A minibinder against a MarR family regulator

The target is a MarR family transcriptional regulator from Actinomycetes.

Target sequence: MSTHELPRAQRTSLAYLSTIVSRLGLEGLTEIMSAEGLSRSQFTVVSALAEFGPLTQGELADRTNLNRGHLVGYLDQLAAREFLTRTADPQDRRRNIIELTEAGRAFTRRVTAAEAENEERTFAMLTLGQREQLRVLLRAVIDGETPDAAEPRA

Starting 90-residue binder: GEEETRRRMERLADVLLAELRRLIEAVDRSDDVDAAARDVVRAQDRAQASWRRAADRLPSDEADELTDIFELKFLDALIDFFNRLFRRLQ

Predicted structure:
Amino acid sequence: MSTHELPRAQRTSLAYLSTIVSRLGLEGLTEIMSAEGLSRSQFTVVSALAEFGPLTQGELADRTNLNRGHLVGYLDQLAAREFLTRTADPQDRRRNIIELTEAGRAFTRRVTAAEAENEERTFAMLTLGQREQLRVLLRAVIDGETPDAAEPRA
Amino acid sequence: GEEETRRRMERLADVLLAELRRLIEAVDRSDDVDAAARDVVRAQDRAQASWRRAADRLPSDEADELTDIFELKFLDALIDFFNRLFRRLQ
């Protein structure tokens, strides 16, 4: 999308620019998830399990900020694909510990790589260093912190 | 069934986006651009809240698919809003 003919107030508006970039990124992400037979929410679930290891359903809901009723459905669907297991928590047998299987970890790595390819395509005009700096700045705004205080996310 | 639910949700999206687009288009000819913009912002909030309530009642996979479609169209409407708003401020 070319914005160079727009009024200066618009083409320098961070709200406008962020909306344009968000639209491009969301379109690409939904295409990749569809190709993998996965929703964005399911990707969030497997990514959280890959990063934080075994979690209870409550801990998983907290980390993903997903609708709790929907989370049950995501876990059922992912378990049916043999990507995760649910085992009794030794400290509280009324709840389960959720963990990726090796197949689930391999699947998560493949989808993560596909998402990284989407990012590379969408932001091809930026160097890798520029993309990393953009990520840091966006996180700082989202978290309400200065870039020097911002922490990387995995 | 599932196909009837999908059609109902598609109609909801159409209604919500049509109302939003009508208010966005009114920005072009409004005597008070700031008031028109505030009406659009309120309509954005209403559309998102209405959608979320309906989607939360769906099975997770349908909710996700339909929400992706709605969000892309919603972002298209926001882009159109900014285009019209800034033309008025030129």

The site runs from target Pro7 along a helical stretch to Thr30, and takes in Ser39 to Ser41 and a patch around His70 and Tyr74. The binder met it mainly with its third helix. All structures and changes in binding described here were computed, not measured. Each variant was built from the template, the best design up to that point, and compared with it.

1. L72F+L85Y. Binder Leu72 lay against target Arg23, Leu26 and Glu27, with a backbone hydrogen bond to Arg23; Leu85 had no lasting target contact. The variant was predicted to be much the stronger binder and became the template. Phe72 lost that hydrogen bond but kept the packing and reached Thr30, which binder Asp68 stopped touching. The ring probably covered this surface better, although Tyr85, still out of contact, may have contributed.

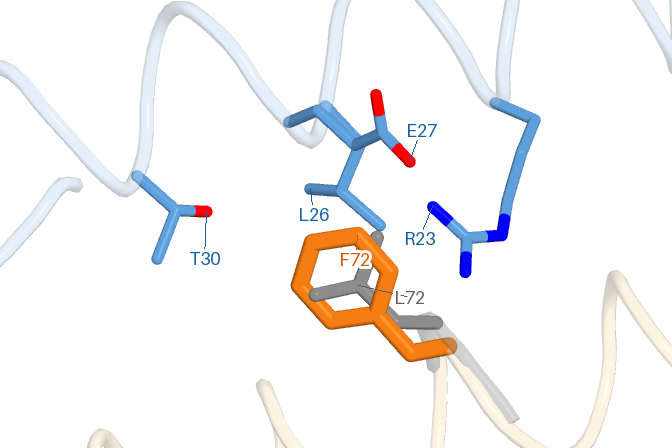
L72F beside target Arg23, Leu26, Glu27 and Thr30, with the old side chain gray, the new one orange and target residues blue. Only one of the repeated predictions is pictured each time, with dashes for its possible hydrogen bonds; the discussion ignores those that don't recur across predictions.

2. N83V+Q90E. Binder Asn83 hydrogen-bonded to target Gln10, and Gln90 rested on Pro7. The pair was a large predicted loss for binding. Glu90 stayed on Pro7, but Val83 only grazed Gln10. Valine has no side-chain donor or acceptor, so the missing hydrogen bond is a plausible cause, though the added charge may also have mattered.

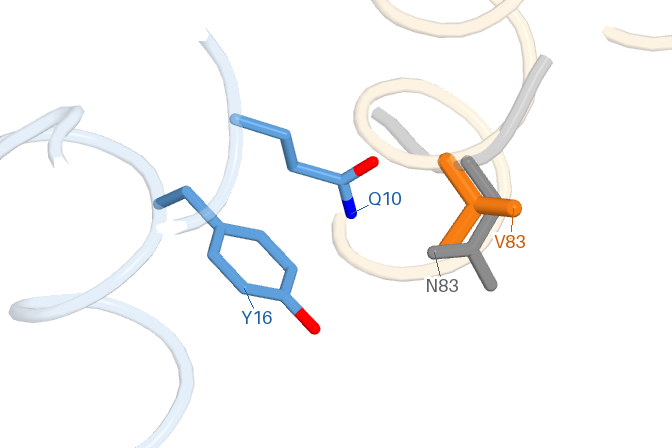
N83V with target Gln10 and Tyr16.

3. L78I+F86M. Binder Leu78 touched target Thr19, while Phe86 covered Ala9, Gln10 and Ser13. According to the prediction, this variant bound far worse than the template. Ile78 kept Thr19, but Met86 lost Ser13. A flexible chain may replace a flat ring poorly, and β-branched isoleucine suits a helix less well than leucine.

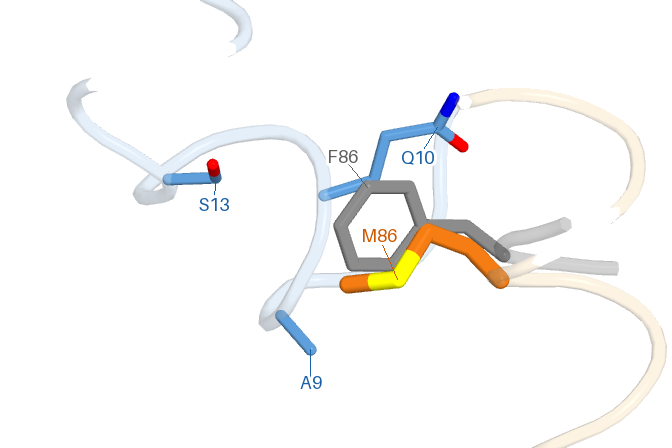
F86M with target Ala9, Gln10 and Ser13.

4. L58F+F82N. Binder Leu58, in a loop, hydrogen-bonded through its backbone to target His70; Phe82 sat on Ala15, Tyr16 and Thr19. The variant came out much the weaker binder in the model. Phe58 preserved the backbone bond, whereas Asn82 retained only Tyr16, and binder Leu78 slipped off Thr19. A small polar amide probably left this patch poorly covered.

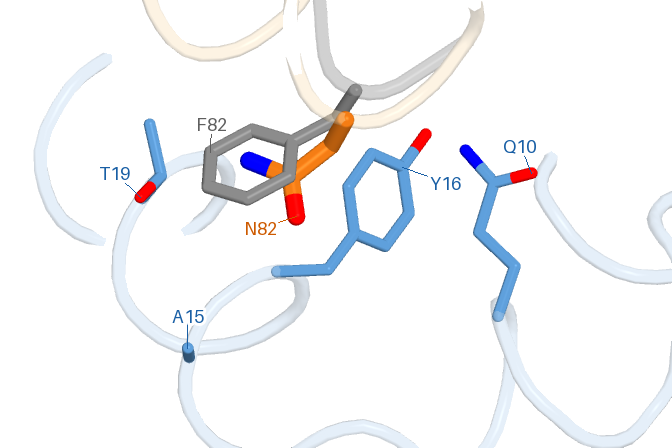
F82N with target Gln10, Ala15, Tyr16 and Thr19.

5. R22D+Y85L. Neither binder Arg22, in the first helix, nor Tyr85 touched the target consistently. The substitutions were nevertheless a large computed loss. The new residues made no stable contact either, so the interface offers no explanation. Reversing a charge or returning position 85 to leucine may have affected the binder's own fold.

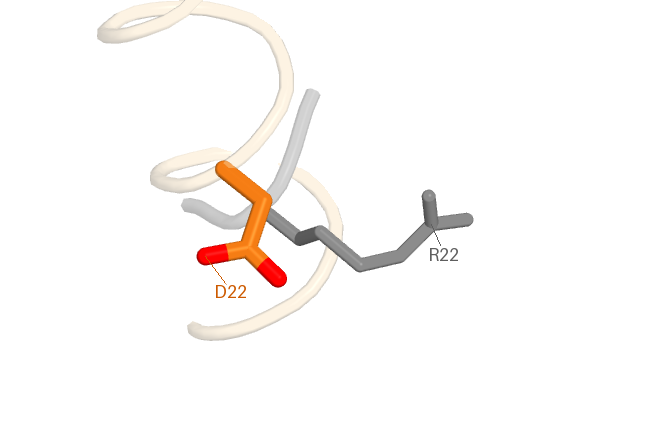
R22D, with no target residue near enough to draw.

6. E71P+D76Q. Binder Glu71 formed a salt bridge with target Arg40, and Asp76 one with Arg23. The prediction had this variant binding far worse than the template, with no reliable placement on the target. Both acids were gone, and proline, lacking a backbone NH, probably disrupted the binding helix as well.

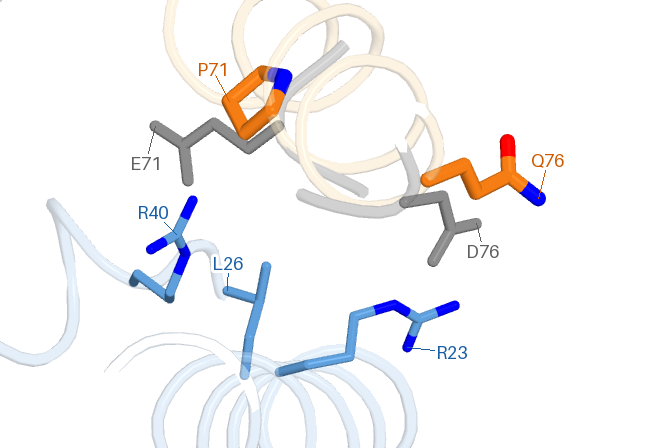
E71P+D76Q, laid onto the template's pose, with target Arg23, Leu26 and Arg40.

7. D76L+L78F. Binder Asp76 paired with target Arg23, and Leu78 lay on Thr19. The variant was modelled as a much weaker binder, and its position was uncertain. Leucine cannot balance arginine's charge, which would fit the previous result, but a bulky ring at 78 could also have been responsible.

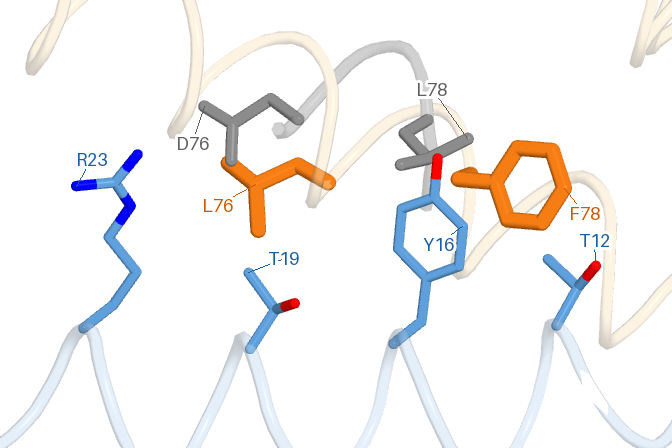
D76L+L78F with target Thr12, Tyr16, Thr19 and Arg23.

8. D56T+D64A. Binder Asp56 hydrogen-bonded to target Asn67, and Asp64 to Ser39, Ser41 and Tyr74. This was a large predicted loss. Thr56 merely brushed Asn67 and His70, while Ala64 kept only packing against Tyr74. New contacts from binder Ser60 to target Gly73 and binder Ala63 to His70 apparently could not replace the hydrogen bonds, for which a carboxylate facing hydroxyl groups is well suited.

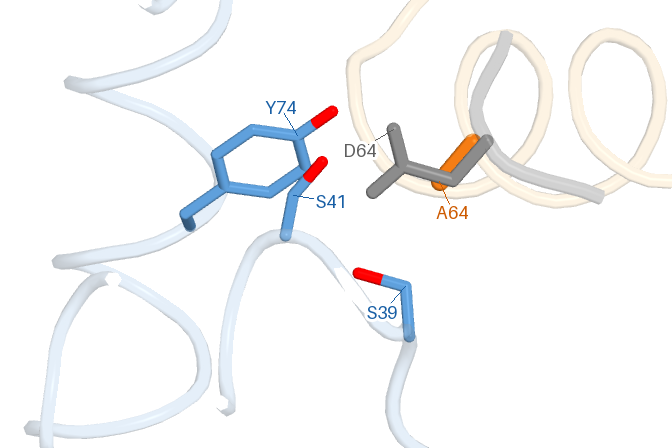
D64A with target Ser39, Ser41 and Tyr74.

9. L58P+D68V. Binder Leu58 made the backbone bond to target His70, and Asp68 a salt bridge with Arg40. By the prediction, the variant bound far worse than the template and had no well-defined binding mode. Proline may have reshaped the loop, while valine removed a charge partner for Arg40; either could account for it.

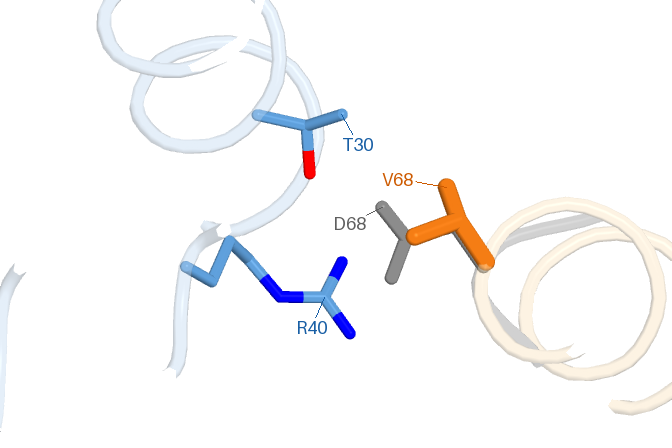
D68V with target Thr30 and Arg40.

10. I79P+F86L. Binder Ile79 nestled against target Ile20 and Arg23, and Phe86 against Ala9, Gln10 and Ser13. The computed binding was much weaker, and the complex could not be modelled with confidence. A proline in the middle of the binding helix was the likelier culprit, so this says little about leucine at 86.

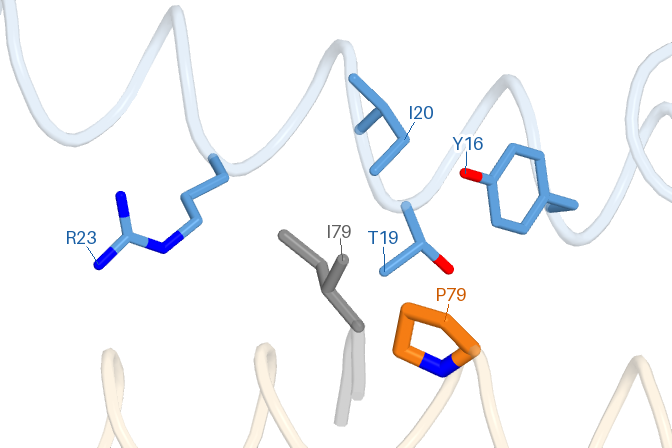
I79P with target Tyr16, Thr19, Ile20 and Arg23.

11. D68P+F86M. Binder Asp68 paired with target Arg40, and Phe86 covered the Ala9 to Ser13 patch. The combination was a large loss for predicted binding. Pro68 held no lasting contact, Met86 scarcely reached Ala9 and Ser13, and binder Gln90 left Pro7. The helix seems to have loosened at both sites, perhaps through proline distortion as well as the missing acid and ring.

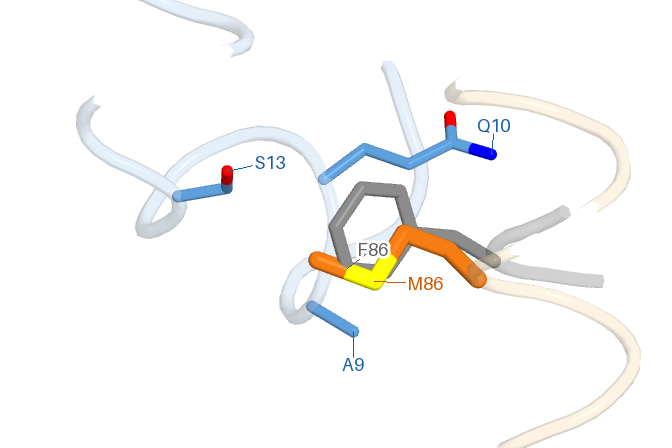
F86M with target Ala9, Gln10 and Ser13.

12. D64E+L78M. Binder Asp64 bonded to target Ser39, Ser41 and Tyr74, and Leu78 touched Thr19. The variant was predicted to bind worse than the template. Glu64 still hydrogen-bonded to Ser41 and Tyr74 and added a bond to the Ser41 backbone, but lost the bond to Ser39 and the packing on Tyr74. Met78 hardly met Thr19. Keeping charge and hydrophobicity was apparently not enough when the shapes changed.

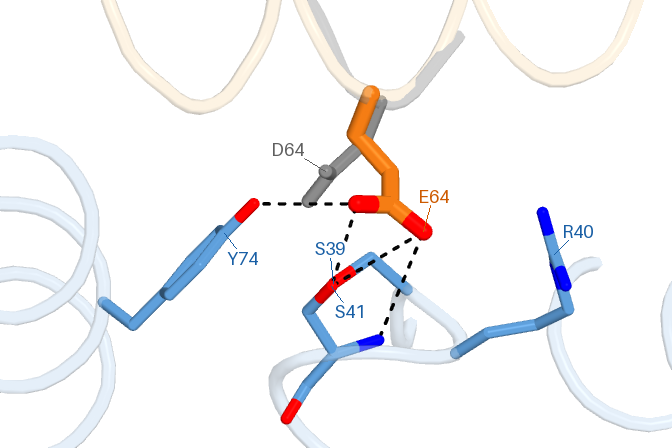
D64E with target Ser39, Arg40, Ser41 and Tyr74.

13. L58Q+N83T. Binder Leu58 bonded through its backbone to target His70, and Asn83 hydrogen-bonded to Gln10. The model made this a much weaker binder, without a trustworthy pose. Threonine, short and β-branched like the earlier valine, may have failed to reach Gln10, or the loop may have needed its leucine.

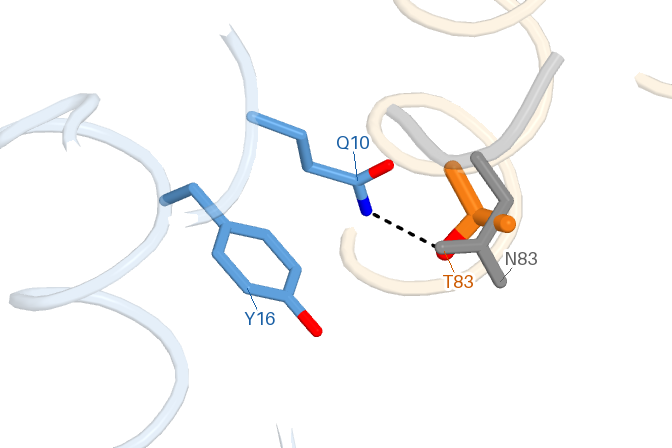
N83T with target Gln10 and Tyr16.

14. D76N+F86N. Binder Asp76 supplied the salt bridge to target Arg23, and Phe86 the ring over Ala9, Gln10 and Ser13. The pair was a large computed loss, leaving the binder's placement unresolved. Asparagine keeps the shape of aspartate without its charge and offers little of phenylalanine's nonpolar surface, so both changes probably hurt.

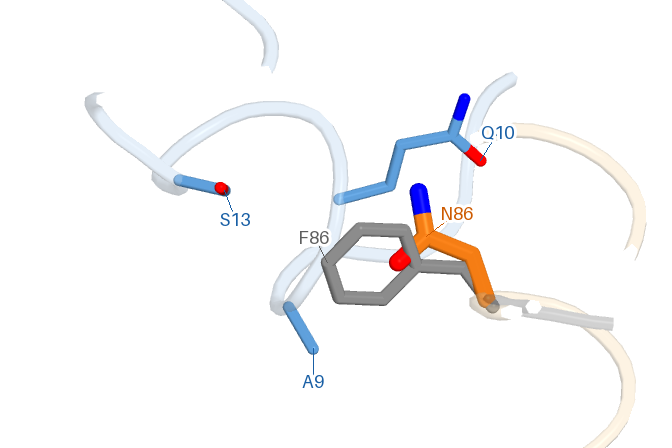
F86N, laid onto the template's pose, with target Ala9, Gln10 and Ser13.

15. S60A+F72E. Binder Ser60 rested on target His70 and Tyr74, and Phe72 on Arg23, Leu26, Glu27 and Thr30. According to the prediction, the variant bound far worse than the template. Ala60 kept the serine's contacts, while Glu72 had no persistent ones. An acid probably fits badly against Leu26 and beside the like-charged Glu27.

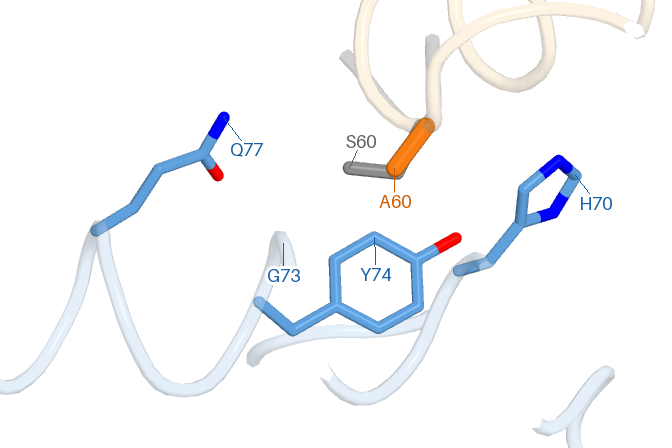
S60A with target His70, Gly73, Tyr74 and Gln77.

16. L16M+S60A. Binder Leu16, in the first helix, had no lasting target contact; Ser60 lay against target His70 and Tyr74. The variant was the stronger predicted binder and became the template. Met16 remained off the interface, Ala60 kept its partners, and binder Leu75 gained contact with target Ser22. Alanine may have stabilized the helix, or methionine adjusted the binder's packing; their effects were not separated. The result also pointed to F72E as the trouble in the previous variant.

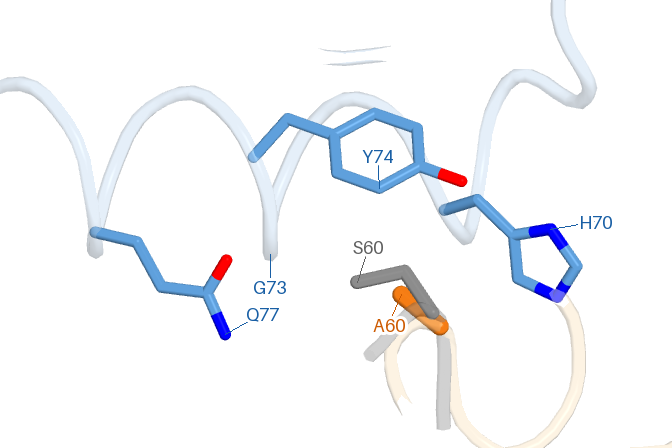
S60A with target His70, Gly73, Tyr74 and Gln77.

17. A36D+F72A. Binder Ala36, in the second helix, made no stable target contact, whereas Phe72 spanned target Arg23, Leu26, Glu27 and Thr30. This was a predicted loss for binding. Asp36 stayed out of contact, and Ala72 only skimmed Arg23 and Leu26. A methyl group probably left most of the ring's surface uncovered, though Asp36 may have played a part.

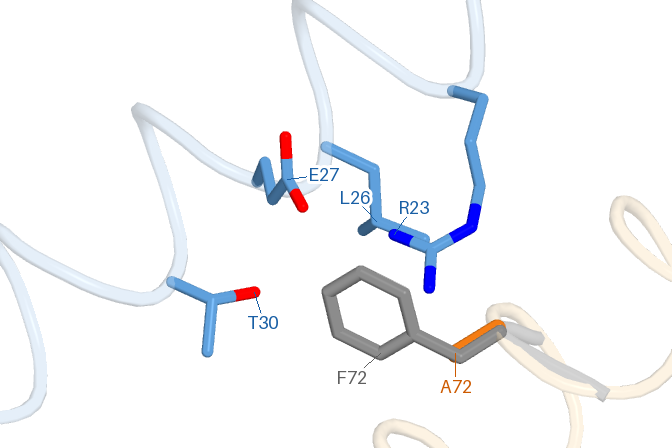
F72A with target Arg23, Leu26, Glu27 and Thr30.

The best design was variant 16, carrying L16M+S60A+L72F+L85Y. It was predicted to bind far better than the starting design, with a confidently modelled interface.

Final sequence: GEEETRRRMERLADVMLAELRRLIEAVDRSDDVDAAARDVVRAQDRAQASWRRAADRLPADEADELTDIFEFKFLDALIDFFNRYFRRLQ

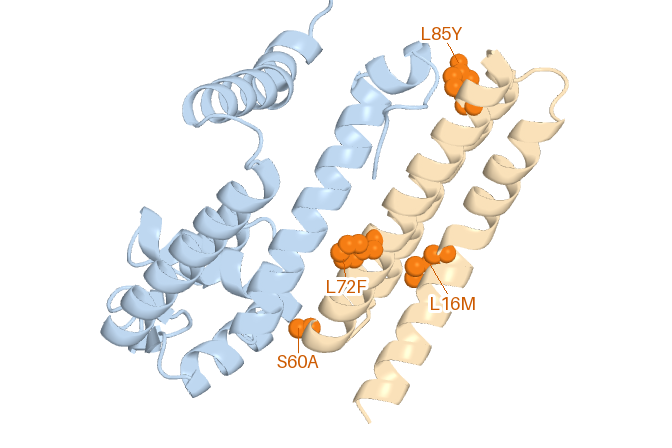
The final complex, with the target pale blue, the binder pale orange and side chains differing from the start as orange spheres.

Because substitutions came in pairs, single-position preferences remain inferences. The predictions favor an unbroken helix with nonpolar side chains along the site: binder Phe72 over target Leu26 and Thr30, Leu75 and Ile79 by Arg23, Leu78 on Thr19, Phe82 on Ala15 and Tyr16, and Phe86 over Ala9 to Ser13. Among the polar positions, they favor binder Asp76 opposite target Arg23, Asp68 and Glu71 opposite Arg40, Asp64 among Ser39, Ser41 and Tyr74, Asp56 by Asn67, and Asn83 by Gln10. A small residue at 60 suited target His70 and Tyr74, and binder Met16 and Tyr85 seem worth keeping despite lying off the interface. The predictions disfavor prolines in the binding helix or the loop before it, removing the interface acids, and replacing the phenylalanines with smaller or polar side chains.